# A nanobody at the helices and loops of a liver fluke glutathione S-transferase

A methionine in a loop just past the end of a helix marks this site on the class-mu 26 kDa glutathione S-transferase, isozyme 7, of Fasciola hepatica. Around it lie helical side chains, both polar and nonpolar, and a second loop rich in serine.

Target sequence: PAKLGYWKIRGLQQPVRLFLEYLGEEYEEHLYGRNDREKWLGDKFNMGLDLPNLPYYIDDKCKLTQSVAIMRYIADKHGMLGSTPEERARISMIEGAAMDLRIGFGLTCYNPKFEELKGDYLKGLPTTLKMWSDFLGDRQYLIGSSVSHVDFMVYEALDCIRYLAPQCLDDFPKLKEFKSRIEDLPKIKEYMKSERFIKWPLHSWTSPFGGGDAPPA

Starting nanobody: EVQLVESGGGLVQPGGSLTLSCAASGFTVSLFNMAWYRQAPGKKRELVAYIASDGSTKYMDSVKGRFTISRDNAKNSVYLQMNSLRAEDTAVYYCAKASLFAEKPGDEKRMYWGQGTLVTVSS

Co-folded model of the target and the binder:
């Protein structure tokens, strides 16, 4: 089975976990806990990774870092990256936009001045969500009628953002339905009830928002 | 590369049965919407049966109760069990894989096709 390495957080690996669970692929995890920074630094340059970093993915053919590269490699093994330059470009565009969505949230949450920046982030959020809602349109999934890896990237971002803004999707019923549709996938529903599922923290333990040991009350 | 190889066609008498097989490579069958189409001489290709990635199925009215689409994920294959065959079922049958970009079962522009297998129903 494939081996994943990451901190014991959601972060950039959560979409990879969700995608592997959806696919039914077996994997093992090396989870670095809050106090395992030195353990990771000791492993980092001794595992044969070409561009050493977390998250990593290792199977019998390939050792990769960079979460989007990992997602694309897994998708490619199943024929899920598109067949024409136009299809591949569209998938790549969604990957980039999904990363912007998650990273924009993360950078706000990580900032020591989070409480001062929160208002501006929330003010811009409806415009961003309208863009995604309009892009999704009447389709069941971001690409079409079939699940792809980018659905898990966007799902993860929306789920993390919901902790800061619980009602953010109330004006965007298509996105709300999309999020529920991902949660209702049988293997995802099963995974979210399992001991393997990591619900918290959303990212770094020390992040002003999304960190610590448990979600806010 | 996507490849779909149909087999199991042949000559059969009215009321008989055939099982069509579609062996797939280059993709994982269970993750895509799959279909069987048929084309009789001089007619447009028409959707016969459809199996979605979630396992749900749909059939054209004229074959409901007589045909069953199924898949075997371990063999990466799709099947069409055809019972109570009629002369009107005579056609070349094609296995089809829907692109991830297909929005509906009949989106022929977004299908990848096999070469087909001939079914002839005649006494």
């Amino acid at each position: 089975p494939a081996k994943l390495g990451y901190w014991k957080i959601r972060g950039l690996q959560q979409p990879v976990r969700l995608f592997l669970e959806y696919l039914g692929e077996e994997y093992e995890e090396h989870l670095y806990g809050r106090n395992d920074r030195e353990k990771w630094l000791g492993d980092k340059f001794n595992m044969g990774l070409d561009l050493p970093n977390l998250p990593y993915y290792i199977d019998d053919k390939c050792k990769l870092t960079q979460s989007v590269a990992i997602m694309r490699y897994i998708a490619d093994k199943h024929g899920m990256l598109g067949s024409t330059p136009e299809e591949r470009a569209r998938i790549s565009m969604i990957e980039g936009a999904a990363m912007d969505l998650r990273i924009g949230f993360g950078l706000t949450c990580y900032n020591p001045k989070f409480e001062e920046l929160k208002g501006d982030y929330l003010k811009g959020l409806p415009t961003t969500l309208k863009m995604w809602s309009d892009f999704l349109g009447d389709r069941q999934y971001l690409i079409g009628s079939s699940v792809s890896h980018v659905d898990f990237m966007v799902y993860e971002a929306l789920d993390c953002i919901r902790y800061l803004a619980p009602q953010c999707l109330d004006d965007f019923p298509k996105l709300k339905e999309f999020k529920s549709r991902i949660e209702d996938l049988p293997k995802i529903k099963e995974y979210m009830k399992s001991e393997r599922f990591i619900k918290w923290p959303l990212h770094s333990w020390t992040s002003p928002f999304g960190g610590g040991d448990a979600p806010p009350a | 590369e996507v490849q779909l190889v149909e087999s199991g066609g042949g000559l059969v008498q009215p009321g008989g049965s055939l099982t069509l097989s579609c062996a797939a490579s280059g993709f994982t069958v269970s993750l895509f919407n799959m279909a069987w189409y048929r084309q009789a001489p001089g007619k447009k290709r028409e959707l016969v049966a459809y199996i979605a990635s979630d396992g749900s199925t749909k059939y054209m009215d004229s074959v409901k109760g007589r045909f069953t689409i199924s898949r075997d994920n371990a063999k990466n294959s799709v099947y069409l069990q055809m019972n109570s065959l009629r002369a009107e079922d005579t056609a070349v049958y094609y296995c089809a894989k829907a692109s991830l970009f297909a929005e509906k079962p009949g989106d022929e522009k977004r299908m990848y096709w096999g070469q087909g297998t001939l079914v002839t129903v005649s006494s």

Every structure and binding outcome described here was computed, not measured. A script chose the mutations, and each candidate was built from and compared with the best design so far, called the reference. Numbering is sequential along each chain and follows no antibody scheme.

In the starting model, Thr28, Leu31 and Phe32 of the binder's CDR1 covered a patch formed by target Tyr22, Leu23, His78 and Met80. CDR3 reached both the target helix carrying Glu87 and the target loop running from Arg139 to Ser146.

## CDR3 and the polar side chains of CDR1

The first candidate combined Phe101Tyr with Tyr112Arg and scored below the starting design. Binder Phe101 had nestled among target Glu87, Arg90, Ile91 and Ile143, while binder Tyr112 lay against target Ser83 and hydrogen-bonded to it. The mutant could not be placed reliably. A hydroxyl may be hard to accommodate beside the isoleucines, but the loss of the ring at 112 could equally be responsible.

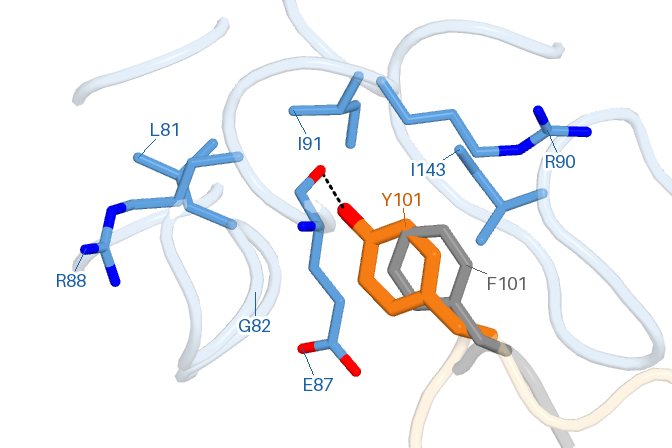
Phe101Tyr among target residues including Glu87, Arg90, Ile91 and Ile143, with the old side chain gray, the new one orange and the target blue. In every panel, a dashed line is a polar contact in that particular model; some don't hold up in repeat predictions, and the text doesn't count them.

With Thr28Ser and Asn33Ser, the predicted effect was probably negative. Binder Thr28 had touched and hydrogen-bonded to target His78, whereas serine, lacking the methyl group, held no lasting contact. Binder Asn33 had bonded to target Ser145, and its shorter replacement only grazed Ser145 and Ser146. New hydrogen bonds from binder Tyr50 and Asp54 apparently did not compensate.

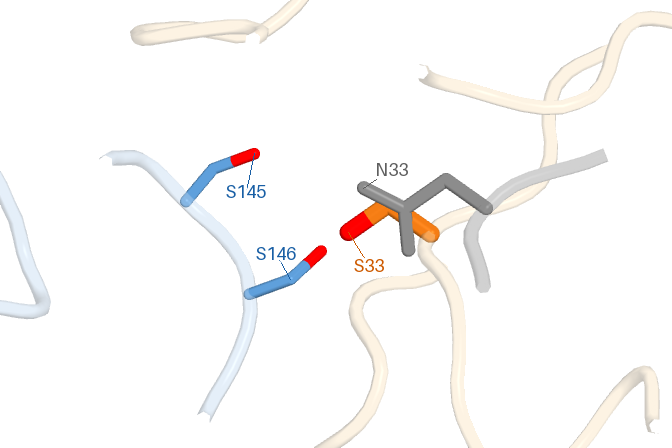
Asn33Ser beside target Ser145 and Ser146.

Phe27Asn with Phe101Trp was strongly disfavored by the calculation. No dependable pose emerged, so any explanation is tentative. Tryptophan may be too large for the recess that held binder Phe101. Binder Phe27 had only brushed target His78 and Gly79, but an aromatic residue at that position often supports the fold of CDR1.

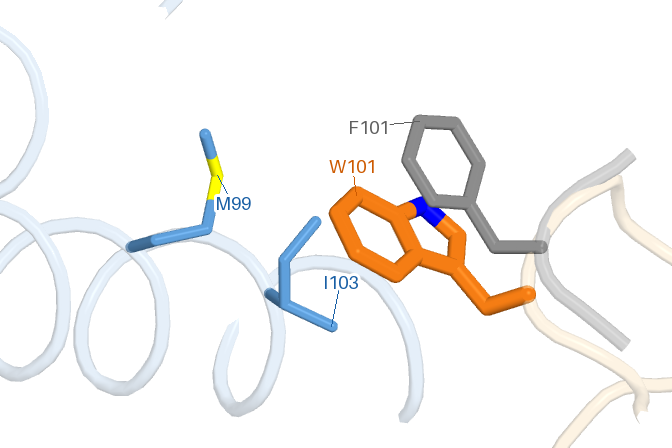
Phe101Trp with target Met99 and Ile103, the old binder superimposed on the new pose.

The candidate carrying Ala98Leu and Glu103Val was expected to be a weaker binder, so the starting design remained the reference. Binder Ala98 had made no persistent contact, and binder Glu103 had rested against target Arg139. Again the placement was uncertain. Valine gives up a charge complementary to the arginine, and leucine might crowd the base of CDR3.

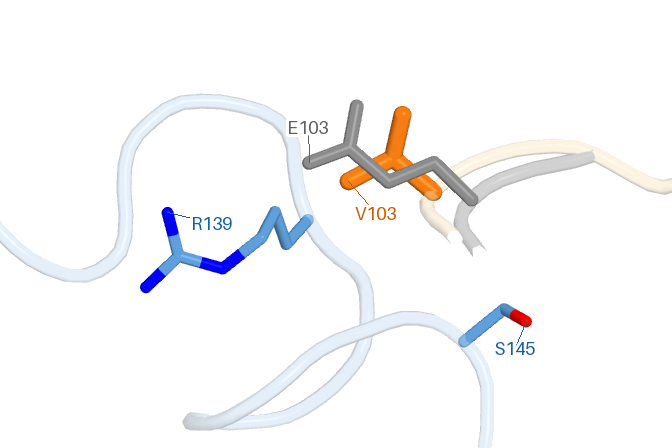
Glu103Val near target Arg139 and Ser145.

## Along the target's Ser145 loop

Ala102Thr, made alone, scored slightly above the reference and replaced it. With either residue, the binder backbone at 102 hydrogen-bonded to both the backbone and the side chain of target Ser145. The additions came elsewhere, as binder Leu31 met target Met80 and binder Pro105 met Ser145. The branched threonine may have adjusted how the loop sat.

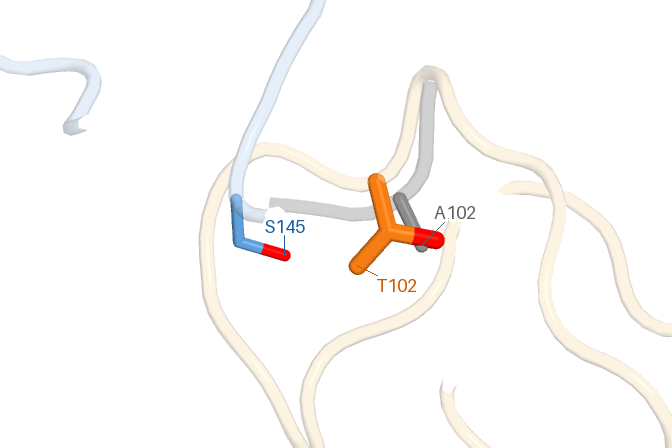
Ala102Thr next to target Ser145.

After Glu103Thr, the modelled interaction got slightly weaker. Threonine still leaned on target Arg139 but offered it no negative charge. The recently gained contacts of binder Leu31 and Pro105 disappeared, as did a hydrogen bond from binder Ser99 to target Glu87, although binder Arg110 formed a salt bridge with that glutamate. Like the earlier valine, this was consistent with a modest preference for an acid at 103.

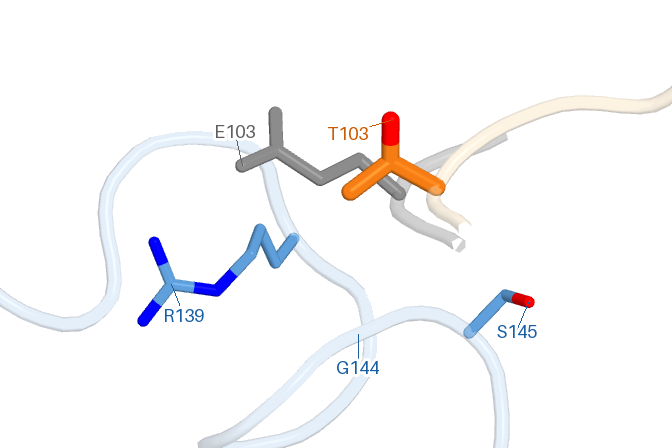
Glu103Thr with target Arg139, Gly144 and Ser145.

## The Leu23 and His78 patch, and binder position 102

Ser30Arg came together with Thr102Ala, and the predicted effect was positive, making this the new reference. Binder Ser30 had no regular partner, but arginine reached the backbone of target Leu23 and hydrogen-bonded to it. Carbonyls near the end of a helix are natural acceptors for such a long, cationic donor. The restored Ala102 kept the bonds to target Ser145, while the extra contacts of binder Leu31 and Pro105 fell away. Since this candidate differed from the start only at position 30, its advantage over the start belonged to the arginine.

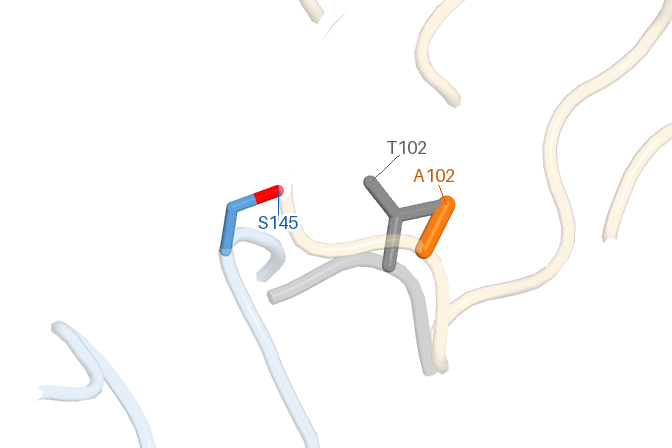
Thr102Ala beside target Ser145.

Thr28Tyr plus Arg30Phe scored below the reference. Binder Tyr28 still lay against target His78, but without the backbone and side-chain hydrogen bonds that threonine had made. Binder Phe30, whose ring has no donor, merely skimmed target Leu23. Aromatic bulk seemed a poor exchange for polar contacts here, though the two mutations could not be separated.

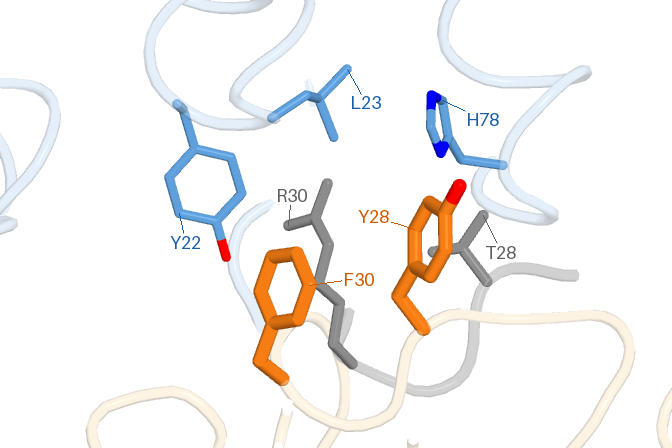
Thr28Tyr and Arg30Phe facing target Tyr22, Leu23 and His78.

Ala102Ser left the modelled interaction essentially unchanged and was not carried forward. The binder backbone bonded to target Ser145 as before, which suggests why alanine, serine and threonine differed little in this arrangement. Among other shifts, binder Tyr112 moved its hydrogen bond from target Ser83 to Glu87.

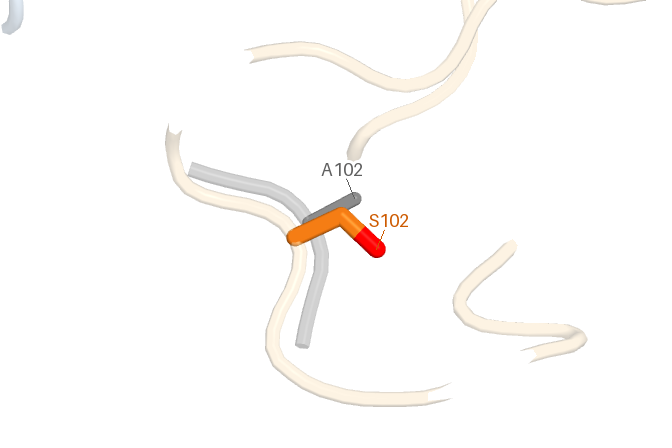
Ala102Ser, with no target residue near enough to be drawn.

## Between target Met80 and Ile143

The pairing of Asn33Leu and Leu100Val was expected to give a far weaker binder. Leucine at binder position 33 could not reproduce the hydrogen bond to target Ser145 and found no other steady partner. Binder Val100 still touched target Met80, as leucine had. CDR1 also seemed to shift, with Thr28 no longer nestling against target His78 and Leu31 leaving target Tyr22. Both replacements of Asn33 had now lost its bond, although neither was tested alone.

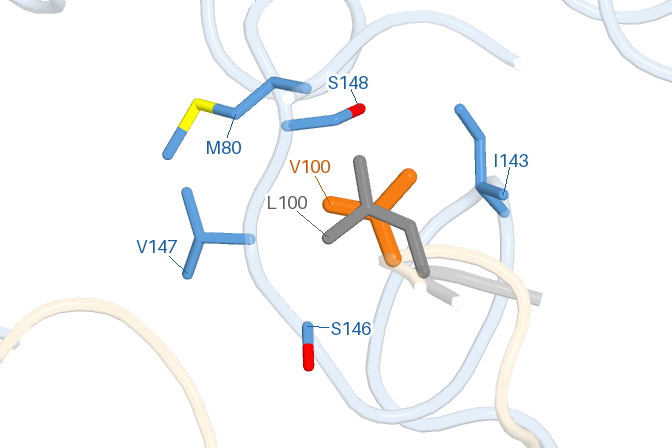
Leu100Val amid target Met80, Ile143, Ser146, Val147 and Ser148.

Leu100Pro with Ala102Thr was favored by the calculation and became the reference, with Arg30 retained. Where binder Leu100 had contacted target Met80, proline sat against target Ile143 and Ser146 and took over the backbone pairing with Ser145. Having no amide hydrogen, proline must do this through its carbonyl. The backbone of binder residue 102 now bonded to target Arg139 and to the backbone of Ile143, and binder Phe101 added a contact with target Gly82. In effect, CDR3 had changed register along the target loop, perhaps because a rigid proline and a branched threonine together preferred that shape.

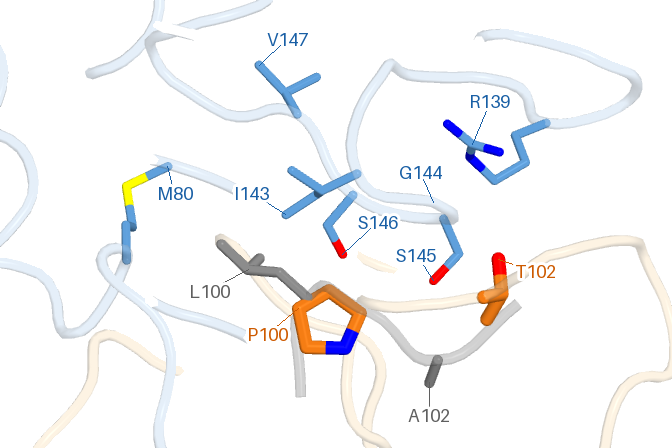
Leu100Pro and Ala102Thr with target Met80, Arg139 and the stretch from Ile143 to Val147.

## CDR3 across target Glu87 and Arg139

When Thr102Ala was combined with Arg110Tyr, the modelled interaction got weaker. Binder Ala102 returned to target Ser145 even with Pro100 present, and binder Phe101 withdrew from target Gly82. Binder Arg110 had made only glancing contact with target Thr84 and Glu87, and tyrosine made none that lasted. Threonine may help hold the new register, but removing a positive charge near Glu87 could also have mattered.

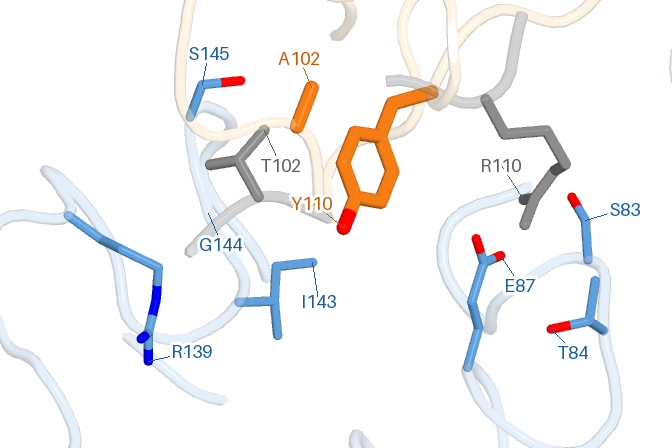
Thr102Ala and Arg110Tyr with target residues including Thr84, Glu87, Arg139, Ile143 and Ser145.

The calculation disfavored Pro100Leu together with Arg110Leu. Binder Leu100 lay against target Met80 and Ile143 but lacked the backbone bond to Ser145, which paired with binder Thr102 again. Binder Leu110 did not engage the target. Read with the previous candidate, this suggested that the shifted register depended on both Pro100 and Thr102, though each outcome also included the loss of Arg110.

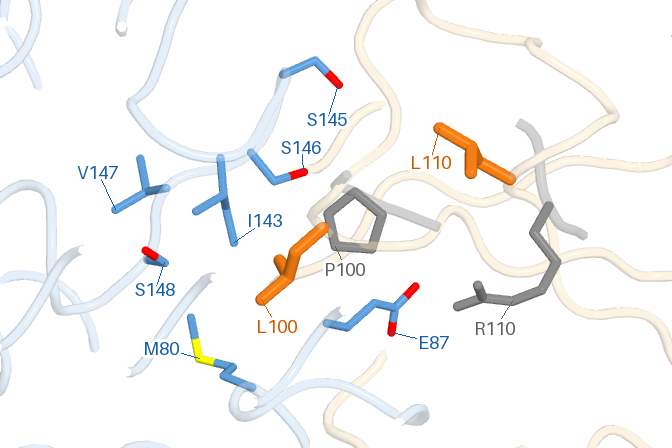
Pro100Leu and Arg110Leu with target residues including Met80, Glu87, Ile143 and Ser145.

A candidate with Ser99His and Arg110Tyr scored far below the reference. Histidine preserved the hydrogen bond to target Glu87, and binder Tyr110 again found no partner. However, binder Pro100 came away from target Ile143, and binder Tyr112 no longer rested on target Ser83. The bulkier histidine may have kept its bond at its neighbours' expense, although it was never tested without the tyrosine.

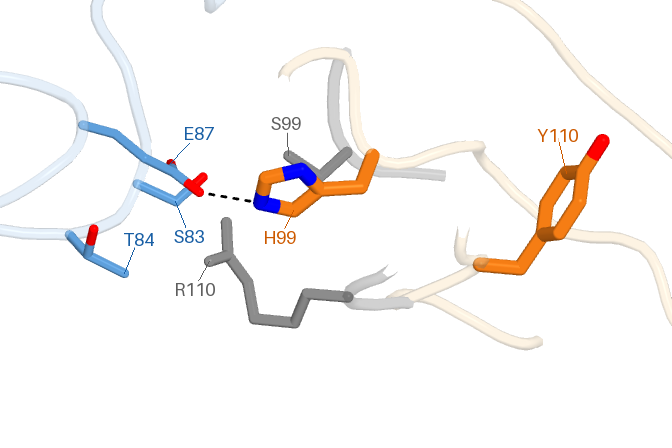
Ser99His and Arg110Tyr near target Ser83, Thr84 and Glu87.

For Lys104Trp alone, the predicted effect was negative. Binder Lys104 had scarcely reached target Arg139, whereas tryptophan spread across target Arg90, Phe135, Arg139 and Ile143 and hydrogen-bonded to the Ile143 backbone. Further hydrogen bonds appeared elsewhere. These contacts do not explain the outcome, and they show that a fuller-looking interface need not be predicted to bind better.

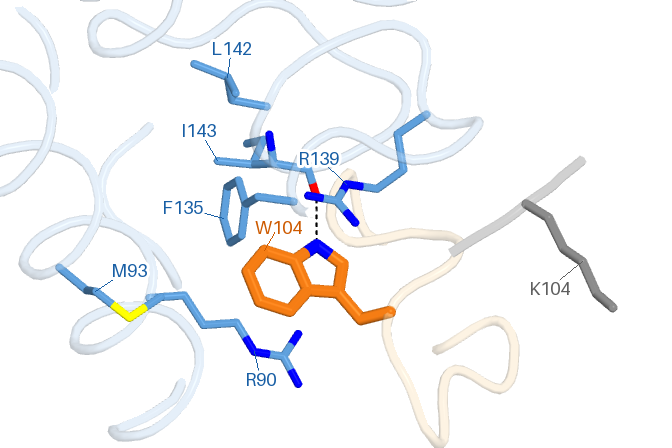
Lys104Trp with target residues including Arg90, Phe135, Arg139 and Ile143, the old binder superimposed on the new pose.

## The whole interface

The best design overall carried Ser30Arg, Leu100Pro and Ala102Thr. It was expected to be a far stronger binder than the starting nanobody, and its interface was modelled with moderate confidence.

Final nanobody: EVQLVESGGGLVQPGGSLTLSCAASGFTVRLFNMAWYRQAPGKKRELVAYIASDGSTKYMDSVKGRFTISRDNAKNSVYLQMNSLRAEDTAVYYCAKASPFTEKPGDEKRMYWGQGTLVTVSS

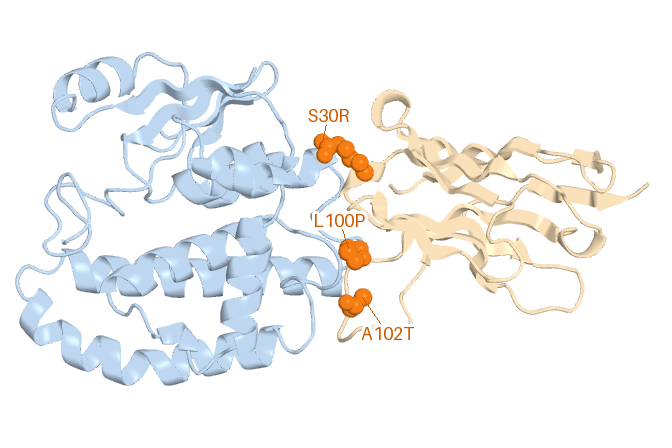
The final complex, with the target pale blue, the binder pale orange and the side chains that differ from the start shown as orange spheres.

In CDR1, the predictions favored hydrogen-bonding side chains around a nonpolar centre. Binder Leu31 covered target Tyr22, Leu23 and His78, and binder Phe32 covered Met80, though neither binder residue was varied. Around them, binder Thr28 bonded to target His78, binder Asn33 to target Ser145, and binder Arg30, the most clearly isolated gain, to the backbone of target Leu23.

In CDR3, they favored Pro100 with Thr102 for backbone pairing along the target loop, and phenylalanine at 101 against target Ile91 and Ile143. A small polar Ser99 suited target Glu87, an acidic Glu103 ended in a salt bridge with target Arg139, and Tyr112 offered a ring and a hydrogen bond to target Ser83.

The predictions argued against tryptophan at binder position 104 and, mildly, against removing the charge at 103. On the less certain evidence of paired mutations, they also disfavored aromatics at 28 and 30, larger side chains at 99 and 101, and replacing binder Asn33 or Arg110. Overall, they favored loop shape and well-placed hydrogen bonds over added hydrophobic bulk.